# Redesigning an antibody Fv against a Kineococcus enzyme

The target was a Kineococcus enzyme related to lactoylglutathione lyase, possibly a single domain of it: MPRVNAVTFLVRTGDGPDAVAWYSRLLGRGPDVSPLADLHEWELVPGAWLQVATGAAGVTPSSFRVRFGVADLTAAITAARDLGVAVKDPEVLPGTVAWTDLSDPWGNPLGLFQELAGSS

The starting antibody Fv, numbered sequentially along each chain, was: VH: EVQLVQSGPEVKKPGASIKVSCRASGYTFTDDRITWVRQAPGQGLEWMGWIMLSNGVINSAQKFQGRVTMTTDTSTSTAYMEVRSLRSDDTAVYYCARREETEDGGNSLAYWGQGTLVTVSS VL: DIVMTQSPLSLPVTLGQPASISCRSSRGLSRGNYNAFLNWFQQRPGQSPRRLIHNASTRDSGVPDRFSGSGSRTDFTLKISRVEAEDVGVYYCMQSFRGPYTFGQGTKVEIK

All structures and binding outcomes here are predictions from computer models, not measurements.

Variant 1. Heavy-chain N107Y + light-chain R98G underperformed the starting design in silico, and both changes were dropped. Light-chain Arg98, in CDR-L3, had rested against the target's Asp32 and formed a salt bridge with its Glu43, while heavy-chain Asn107, in CDR-H3, had no consistent contact. The variant could not be placed reliably on the target. Losing the positive charge beside two acidic residues is a plausible cause, though the bulky new tyrosine may have contributed.

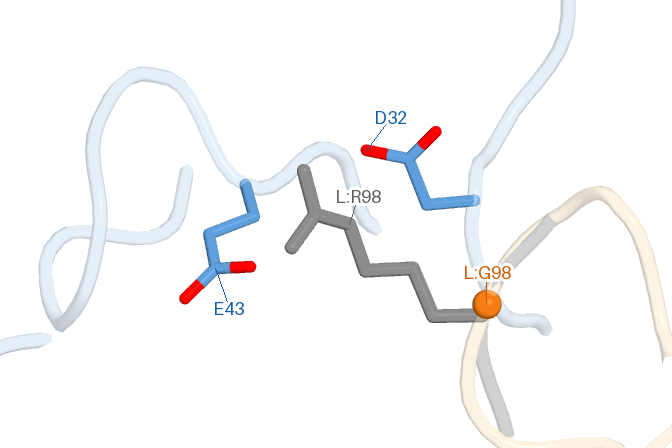
Light-chain R98G near the target's Asp32 and Glu43, with the old side chain in gray, the new one in orange and target residues in blue. Dashes in these pictures mark polar contacts in a single prediction; the text follows the consensus of the predictions, so the two can differ.

Variant 2. Heavy-chain G106I performed about the same as the starting design in silico and was not kept. The CDR-H3 glycine had only grazed the target's Ser34. Isoleucine packed against that serine and made a backbone-to-backbone hydrogen bond with it, while heavy-chain Asn59 gained a hydrogen bond to the backbone of target Gly30. There was evidently room for a side chain, but the extra contacts brought no predicted benefit.

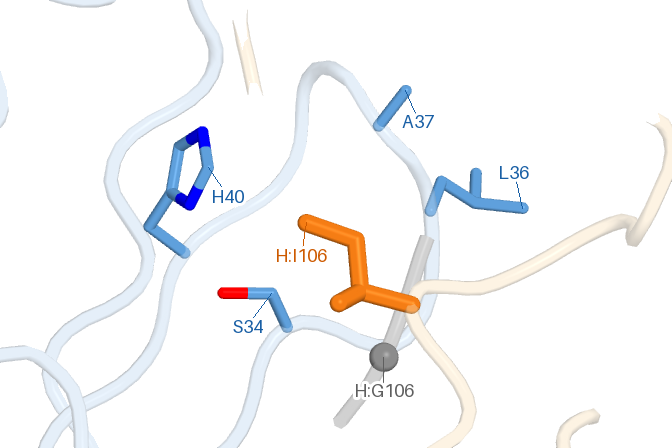
Heavy-chain G106I with the target's Ser34, Leu36, Ala37 and His40.

Variant 3. With heavy-chain R33Q + light-chain R27L, the antibody was predicted to bind more weakly, so the starting design stayed. Heavy-chain Arg33, in CDR-H1, had hydrogen-bonded to target Ser34, and light-chain Arg27, in CDR-L1, had paired with target Glu43. No dependable binding geometry emerged for the variant. Glutamine has a shorter reach than arginine and leucine cannot form a salt bridge, so either change could have been responsible.

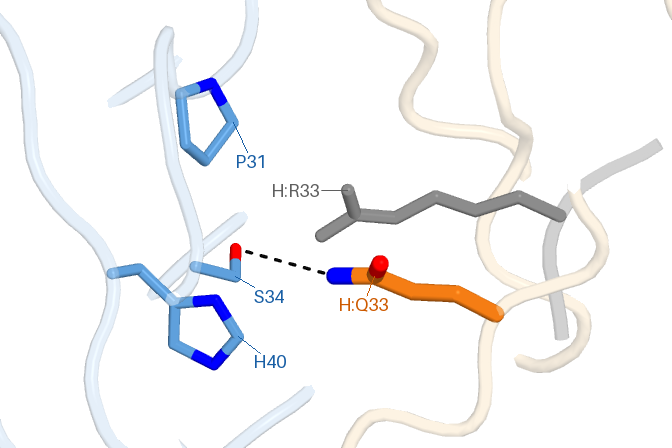
Heavy-chain R33Q with the target's Pro31, Ser34 and His40.

Variant 4. Heavy-chain W50N + N59M underperformed by a wide margin in silico and was discarded. Both CDR-H2 residues had engaged the same target loop, Trp50 lying against Gly30 and Pro31, and Asn59 hydrogen-bonding to the Pro31 backbone. The variant's position on the target was uncertain. A broad ring and a polar amide seem well suited to this exposed stretch of backbone, and the variant removed both at once.

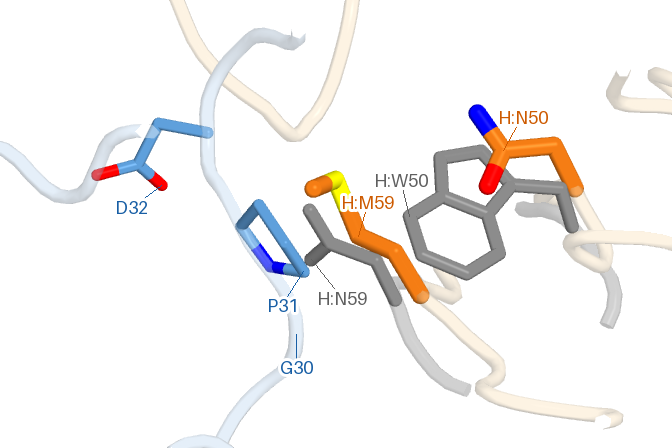
Heavy-chain W50N + N59M beside the target's Gly30, Pro31 and Asp32.

Variant 5. Light-chain R31Y was predicted to bind more weakly than the starting design and was set aside. In CDR-L1, Arg31 had packed against the target's Glu41 and Trp49 and formed a salt bridge with the glutamate. Tyrosine kept the packing and hydrogen-bonded to target Glu41 and Gln51. Since this was the only change, it suggests that neutral hydrogen bonds were a poor substitute for the charge pair.

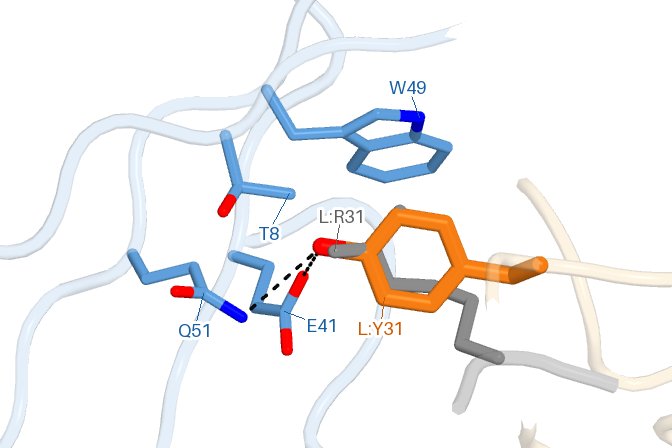
Light-chain R31Y among the target's Thr8, Glu41, Trp49 and Gln51.

Variant 6. Heavy-chain T30D outperformed the starting design in silico and became the best design so far. Thr30, in CDR-H1, had made no lasting contact, whereas aspartate settled against Pro17 in a target helix. Elsewhere, heavy-chain Asn59 added a hydrogen bond to the backbone of target Gly30, and light-chain Arg98 packed against target Glu43. The aspartate formed no salt bridge, so the gain may reflect a better overall seating of the antibody.

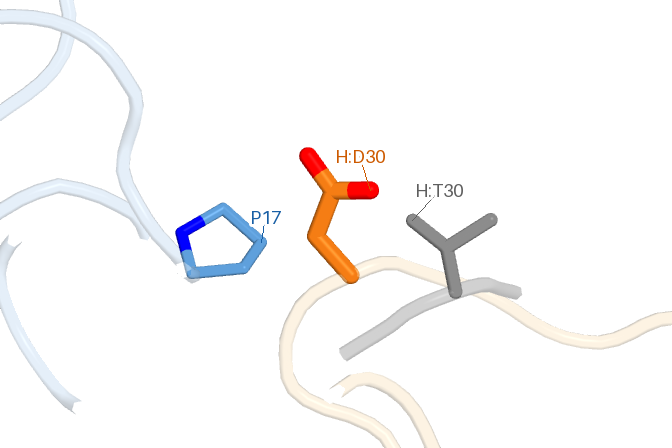
Heavy-chain T30D next to the target's Pro17.

Variant 7. Predicted binding was much weaker with heavy-chain V57A, which was not kept. This CDR-H2 valine had nestled against Val20, Ala21 and Ser24 on the face of the target helix. With alanine, the complex could no longer be modelled with any certainty. Trimming just two methyl groups had a large effect, which suggests that filling this small, mostly nonpolar patch helps anchor the heavy chain.

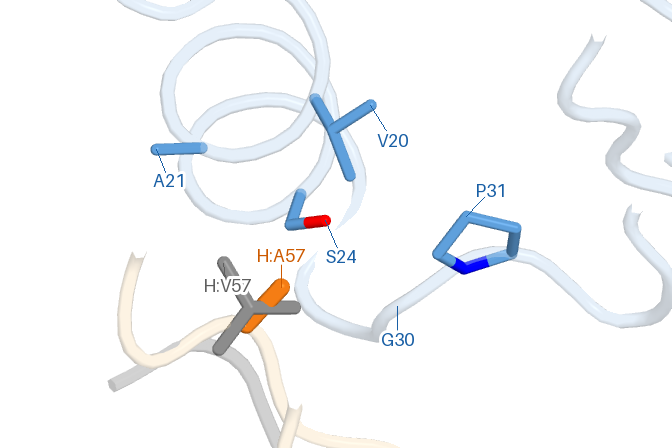
Heavy-chain V57A with the target's Val20, Ala21, Ser24, Gly30 and Pro31.

Variant 8. Heavy-chain N59L + light-chain G99Y was predicted to bind far more weakly than the best design so far, and the pair was dropped. Heavy-chain Asn59 had hydrogen-bonded to the backbone of target Gly30 and Pro31, and light-chain Gly99, in CDR-L3, had just brushed target Asp32. No trustworthy arrangement was found for the variant. Leucine's side chain cannot make those hydrogen bonds, and tyrosine may have crowded a spot that glycine left open.

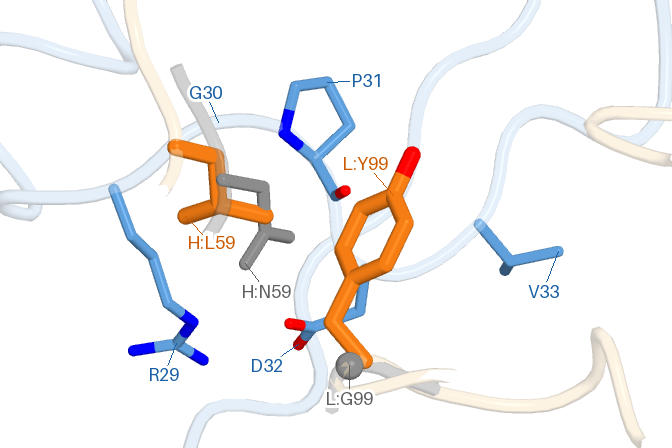
Heavy-chain N59L + light-chain G99Y, laid onto the earlier design's pose, with target residues Arg29 through Val33.

Variant 9. Heavy-chain N55D + light-chain Y34V greatly underperformed in silico and went no further. Heavy-chain Asn55, in CDR-H2, had hydrogen-bonded to the backbone of target Pro17 and touched Ala21. Light-chain Tyr34, in CDR-L1, had packed against the target's Pro35 and Leu39 and hydrogen-bonded to its Gln51. The variant's placement was unreliable. Aspartate lacks asparagine's hydrogen-bond donor, and valine lacks tyrosine's reach and hydroxyl, so both are plausible culprits.

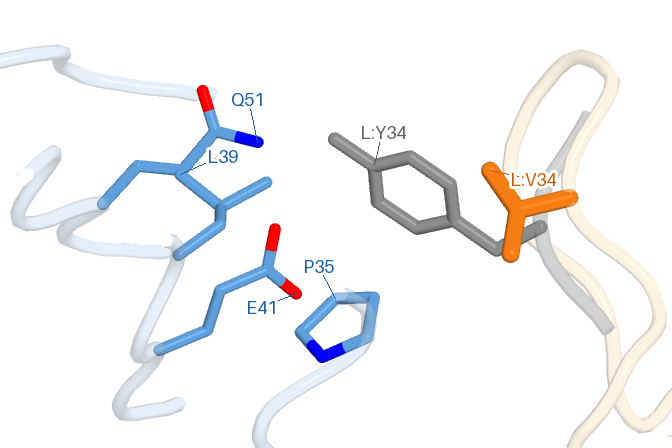
Light-chain Y34V with the target's Pro35, Leu39, Glu41 and Gln51.

Variant 10. For heavy-chain N59D + light-chain Y101R, predicted binding was again far weaker, and neither change was retained. Both original residues had hydrogen-bonded to the target loop's backbone, heavy-chain Asn59 at Gly30 and Pro31, and light-chain Tyr101, in CDR-L3, at Asp32. The modelling did not settle on a convincing complex. Like methionine and leucine before it, aspartate cannot donate a side-chain hydrogen bond, a possible common cause, although each came with a second change.

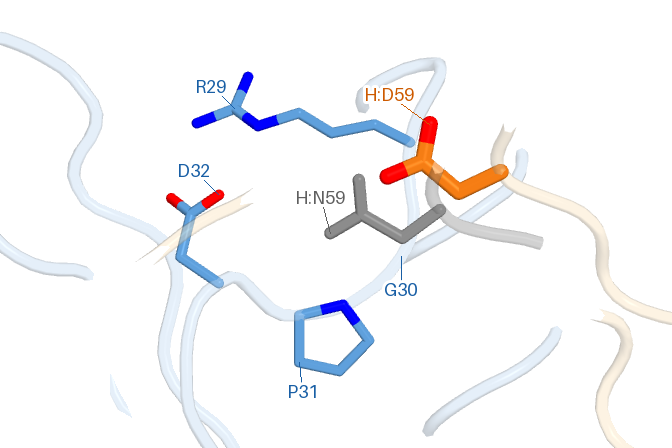
Heavy-chain N59D beside the target's Arg29, Gly30, Pro31 and Asp32.

Variant 11. Heavy-chain W50R + light-chain Y34R underperformed heavily in silico and was also discarded. Heavy-chain Trp50 had covered the target's Gly30 and Pro31, and light-chain Tyr34 had contacted its Pro35, Leu39 and Gln51. How the variant would sit remained unclear. Each ring had lain against a proline, a favorable pairing that a flexible, charged arginine probably reproduces poorly.

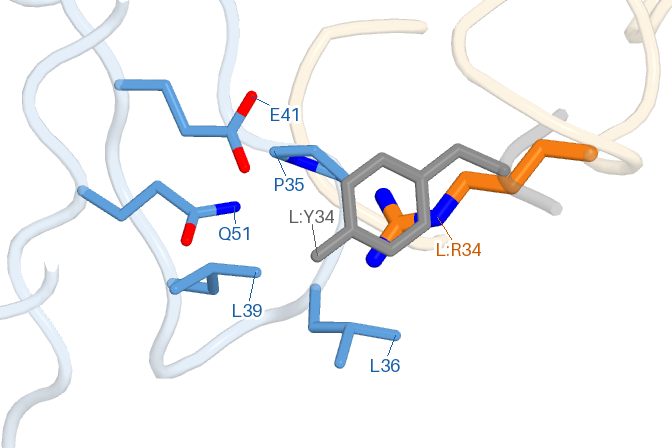
Light-chain Y34R, laid onto the earlier design's pose, with the target's Pro35, Leu36, Leu39, Glu41 and Gln51.

Variant 12. Heavy-chain I58L left predicted binding essentially unchanged and was not adopted. Isoleucine and leucine made the same backbone-to-backbone hydrogen bond from CDR-H2 to target Gly30, which probably explains why the swap mattered so little. Heavy-chain Gly106 lost a backbone hydrogen bond that it had made with target Ser34 in the best design so far, at no apparent cost.

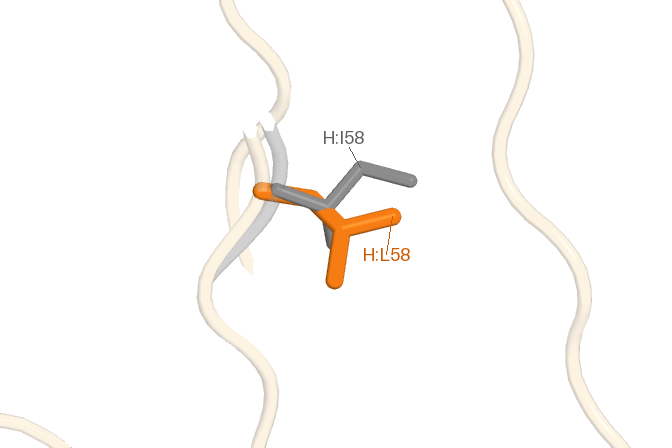
Heavy-chain I58L, with no target residue close enough to be drawn.

Variant 13. Heavy-chain G105D + light-chain F37Y was predicted to bind more weakly and was not carried forward. Light-chain Phe37, in CDR-L1, had packed against the target's Val33 and Pro35, but tyrosine kept only Val33. In CDR-H3, Gly105 had skimmed that proline, while aspartate found no regular partner. Elsewhere on the heavy chain, Asp30 lost target Pro17, Asn55 switched from Pro17 to target Asp18, and Gly106 lost its bond to target Ser34. The added polar groups may have shifted the whole fit.

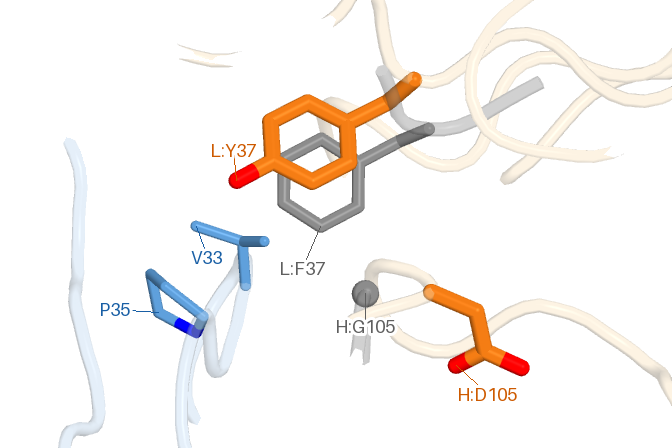
Light-chain F37Y + heavy-chain G105D with the target's Val33 and Pro35.

Variant 14. Heavy-chain W50F + S54F fell far short of the best design so far in silico and was dropped. Where Trp50 had covered the target's Gly30 and Pro31, phenylalanine scarcely reached Pro31. Ser54, also in CDR-H2, had rested against target Pro17, and its replacement held no stable contact. Even another aromatic residue seemed unable to stand in for tryptophan, though the loss at position 54 may share the blame.

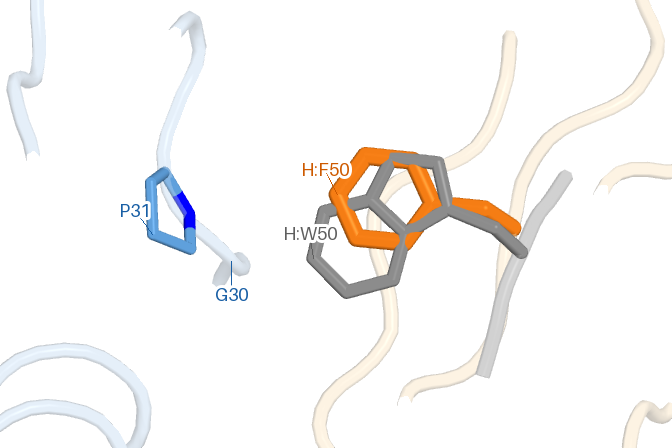
Heavy-chain W50F beside the target's Gly30 and Pro31.

Variant 15. Heavy-chain E103K + light-chain R98K was predicted to bind more tightly and became the best design so far. In CDR-H3, Glu103 had lacked a consistent contact, while lysine made a backbone-to-backbone hydrogen bond with target Ala37. Light-chain Arg98 had formed salt bridges with the target's Asp32 and Glu43, but sat close to its positively charged Arg29. Lys98 kept the Glu43 bridge and the packing on Asp32, giving up the Asp32 bridge along with the close approach to Arg29. Reduced repulsion may have helped, as may the new heavy-chain contact.

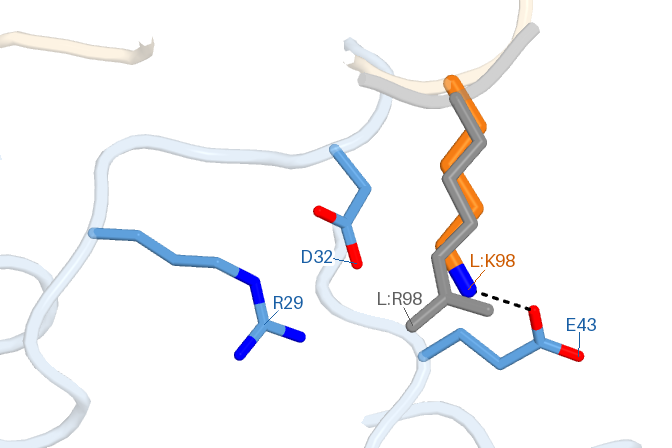
Light-chain R98K with the target's Arg29, Asp32 and Glu43.

Variant 16. Light-chain S96E + F97L outperformed the best design so far in silico, and both CDR-L3 changes were carried forward. Leucine packed against target Trp49, as phenylalanine had, so an aromatic ring appeared unnecessary there. Ser96 had lightly touched target Val33, and glutamate only brushed Asp32 and Val33. These small differences in contact do not explain the gain or show which change produced it.

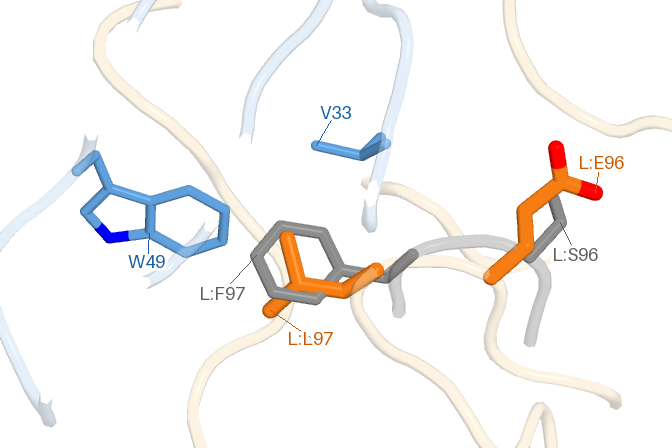
Light-chain S96E + F97L with the target's Val33 and Trp49.

Variant 17. Heavy-chain D104L + light-chain R31F was predicted to bind more weakly, and neither change was kept. Heavy-chain position 104, in CDR-H3, stayed at the fringe, grazing the target's Pro35 and Leu36 as aspartate and also Ala37 as leucine. Light-chain Phe31 retained arginine's packing on target Trp49 and added Ala6 and Thr8, but lost the salt bridge with Glu41. As with tyrosine earlier, the missing charge is the likeliest explanation.

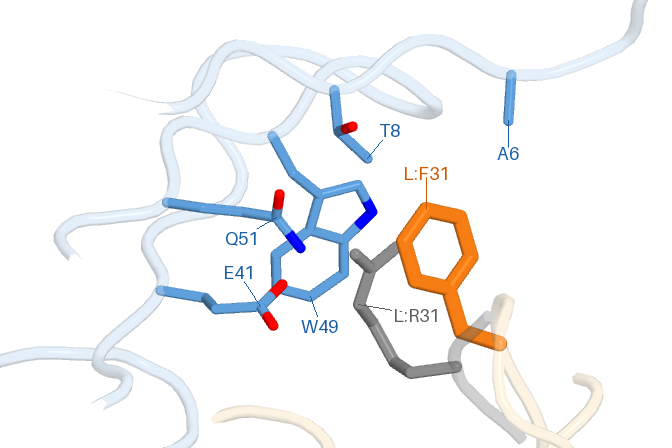
Light-chain R31F among the target's Ala6, Thr8, Glu41, Trp49 and Gln51.

The best design overall was variant 16, carrying heavy-chain T30D + E103K and light-chain S96E + F97L + R98K. It was predicted to bind far more tightly than the starting design, with a confidently modelled interface. Its sequence was: VH: EVQLVQSGPEVKKPGASIKVSCRASGYTFDDDRITWVRQAPGQGLEWMGWIMLSNGVINSAQKFQGRVTMTTDTSTSTAYMEVRSLRSDDTAVYYCARREETKDGGNSLAYWGQGTLVTVSS VL: DIVMTQSPLSLPVTLGQPASISCRSSRGLSRGNYNAFLNWFQQRPGQSPRRLIHNASTRDSGVPDRFSGSGSRTDFTLKISRVEAEDVGVYYCMQELKGPYTFGQGTKVEIK

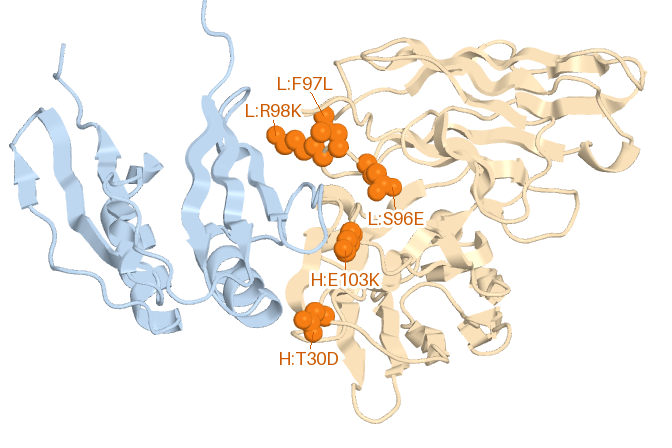
The final complex, with the target in pale blue, the antibody in pale orange and side chains that differ from the start as orange spheres.

Against the target's helix, the predictions favor a close fit from compact heavy-chain residues. Val57 filled the patch at Val20, Ala21 and Ser24, with Met52 also on Val20, while Asp30, Ser54 and Asn55 gathered around Pro17. Val57 and Asp30 have the clearest support, since each was tested by a single change.

Along the target loop from Gly30 to Pro35, they favor rings and hydrogen-bond donors. Heavy-chain Trp50 covered Gly30 and Pro31, and light-chain Phe37 met Val33 and Pro35. Heavy-chain Asn59 and light-chain Tyr101 bonded to the loop's backbone, and heavy-chain Arg33 to Ser34. These preferences rest on paired changes, so they are less certain individually. Heavy-chain position 58 bonded through its own backbone and accepted either isoleucine or leucine.

At the target's acidic strand, the predictions favor positive charge from the light chain: Arg31 for Glu41, and Arg27 and Lys98 for Glu43, with Leu97 supplying nonpolar packing on nearby Trp49. They disfavor trading those charges for neutral side chains, shrinking heavy-chain Val57, or replacing heavy-chain Trp50 or Asn59. Replacing light-chain Tyr34 also looks risky, although it was not among the final model's main contacts.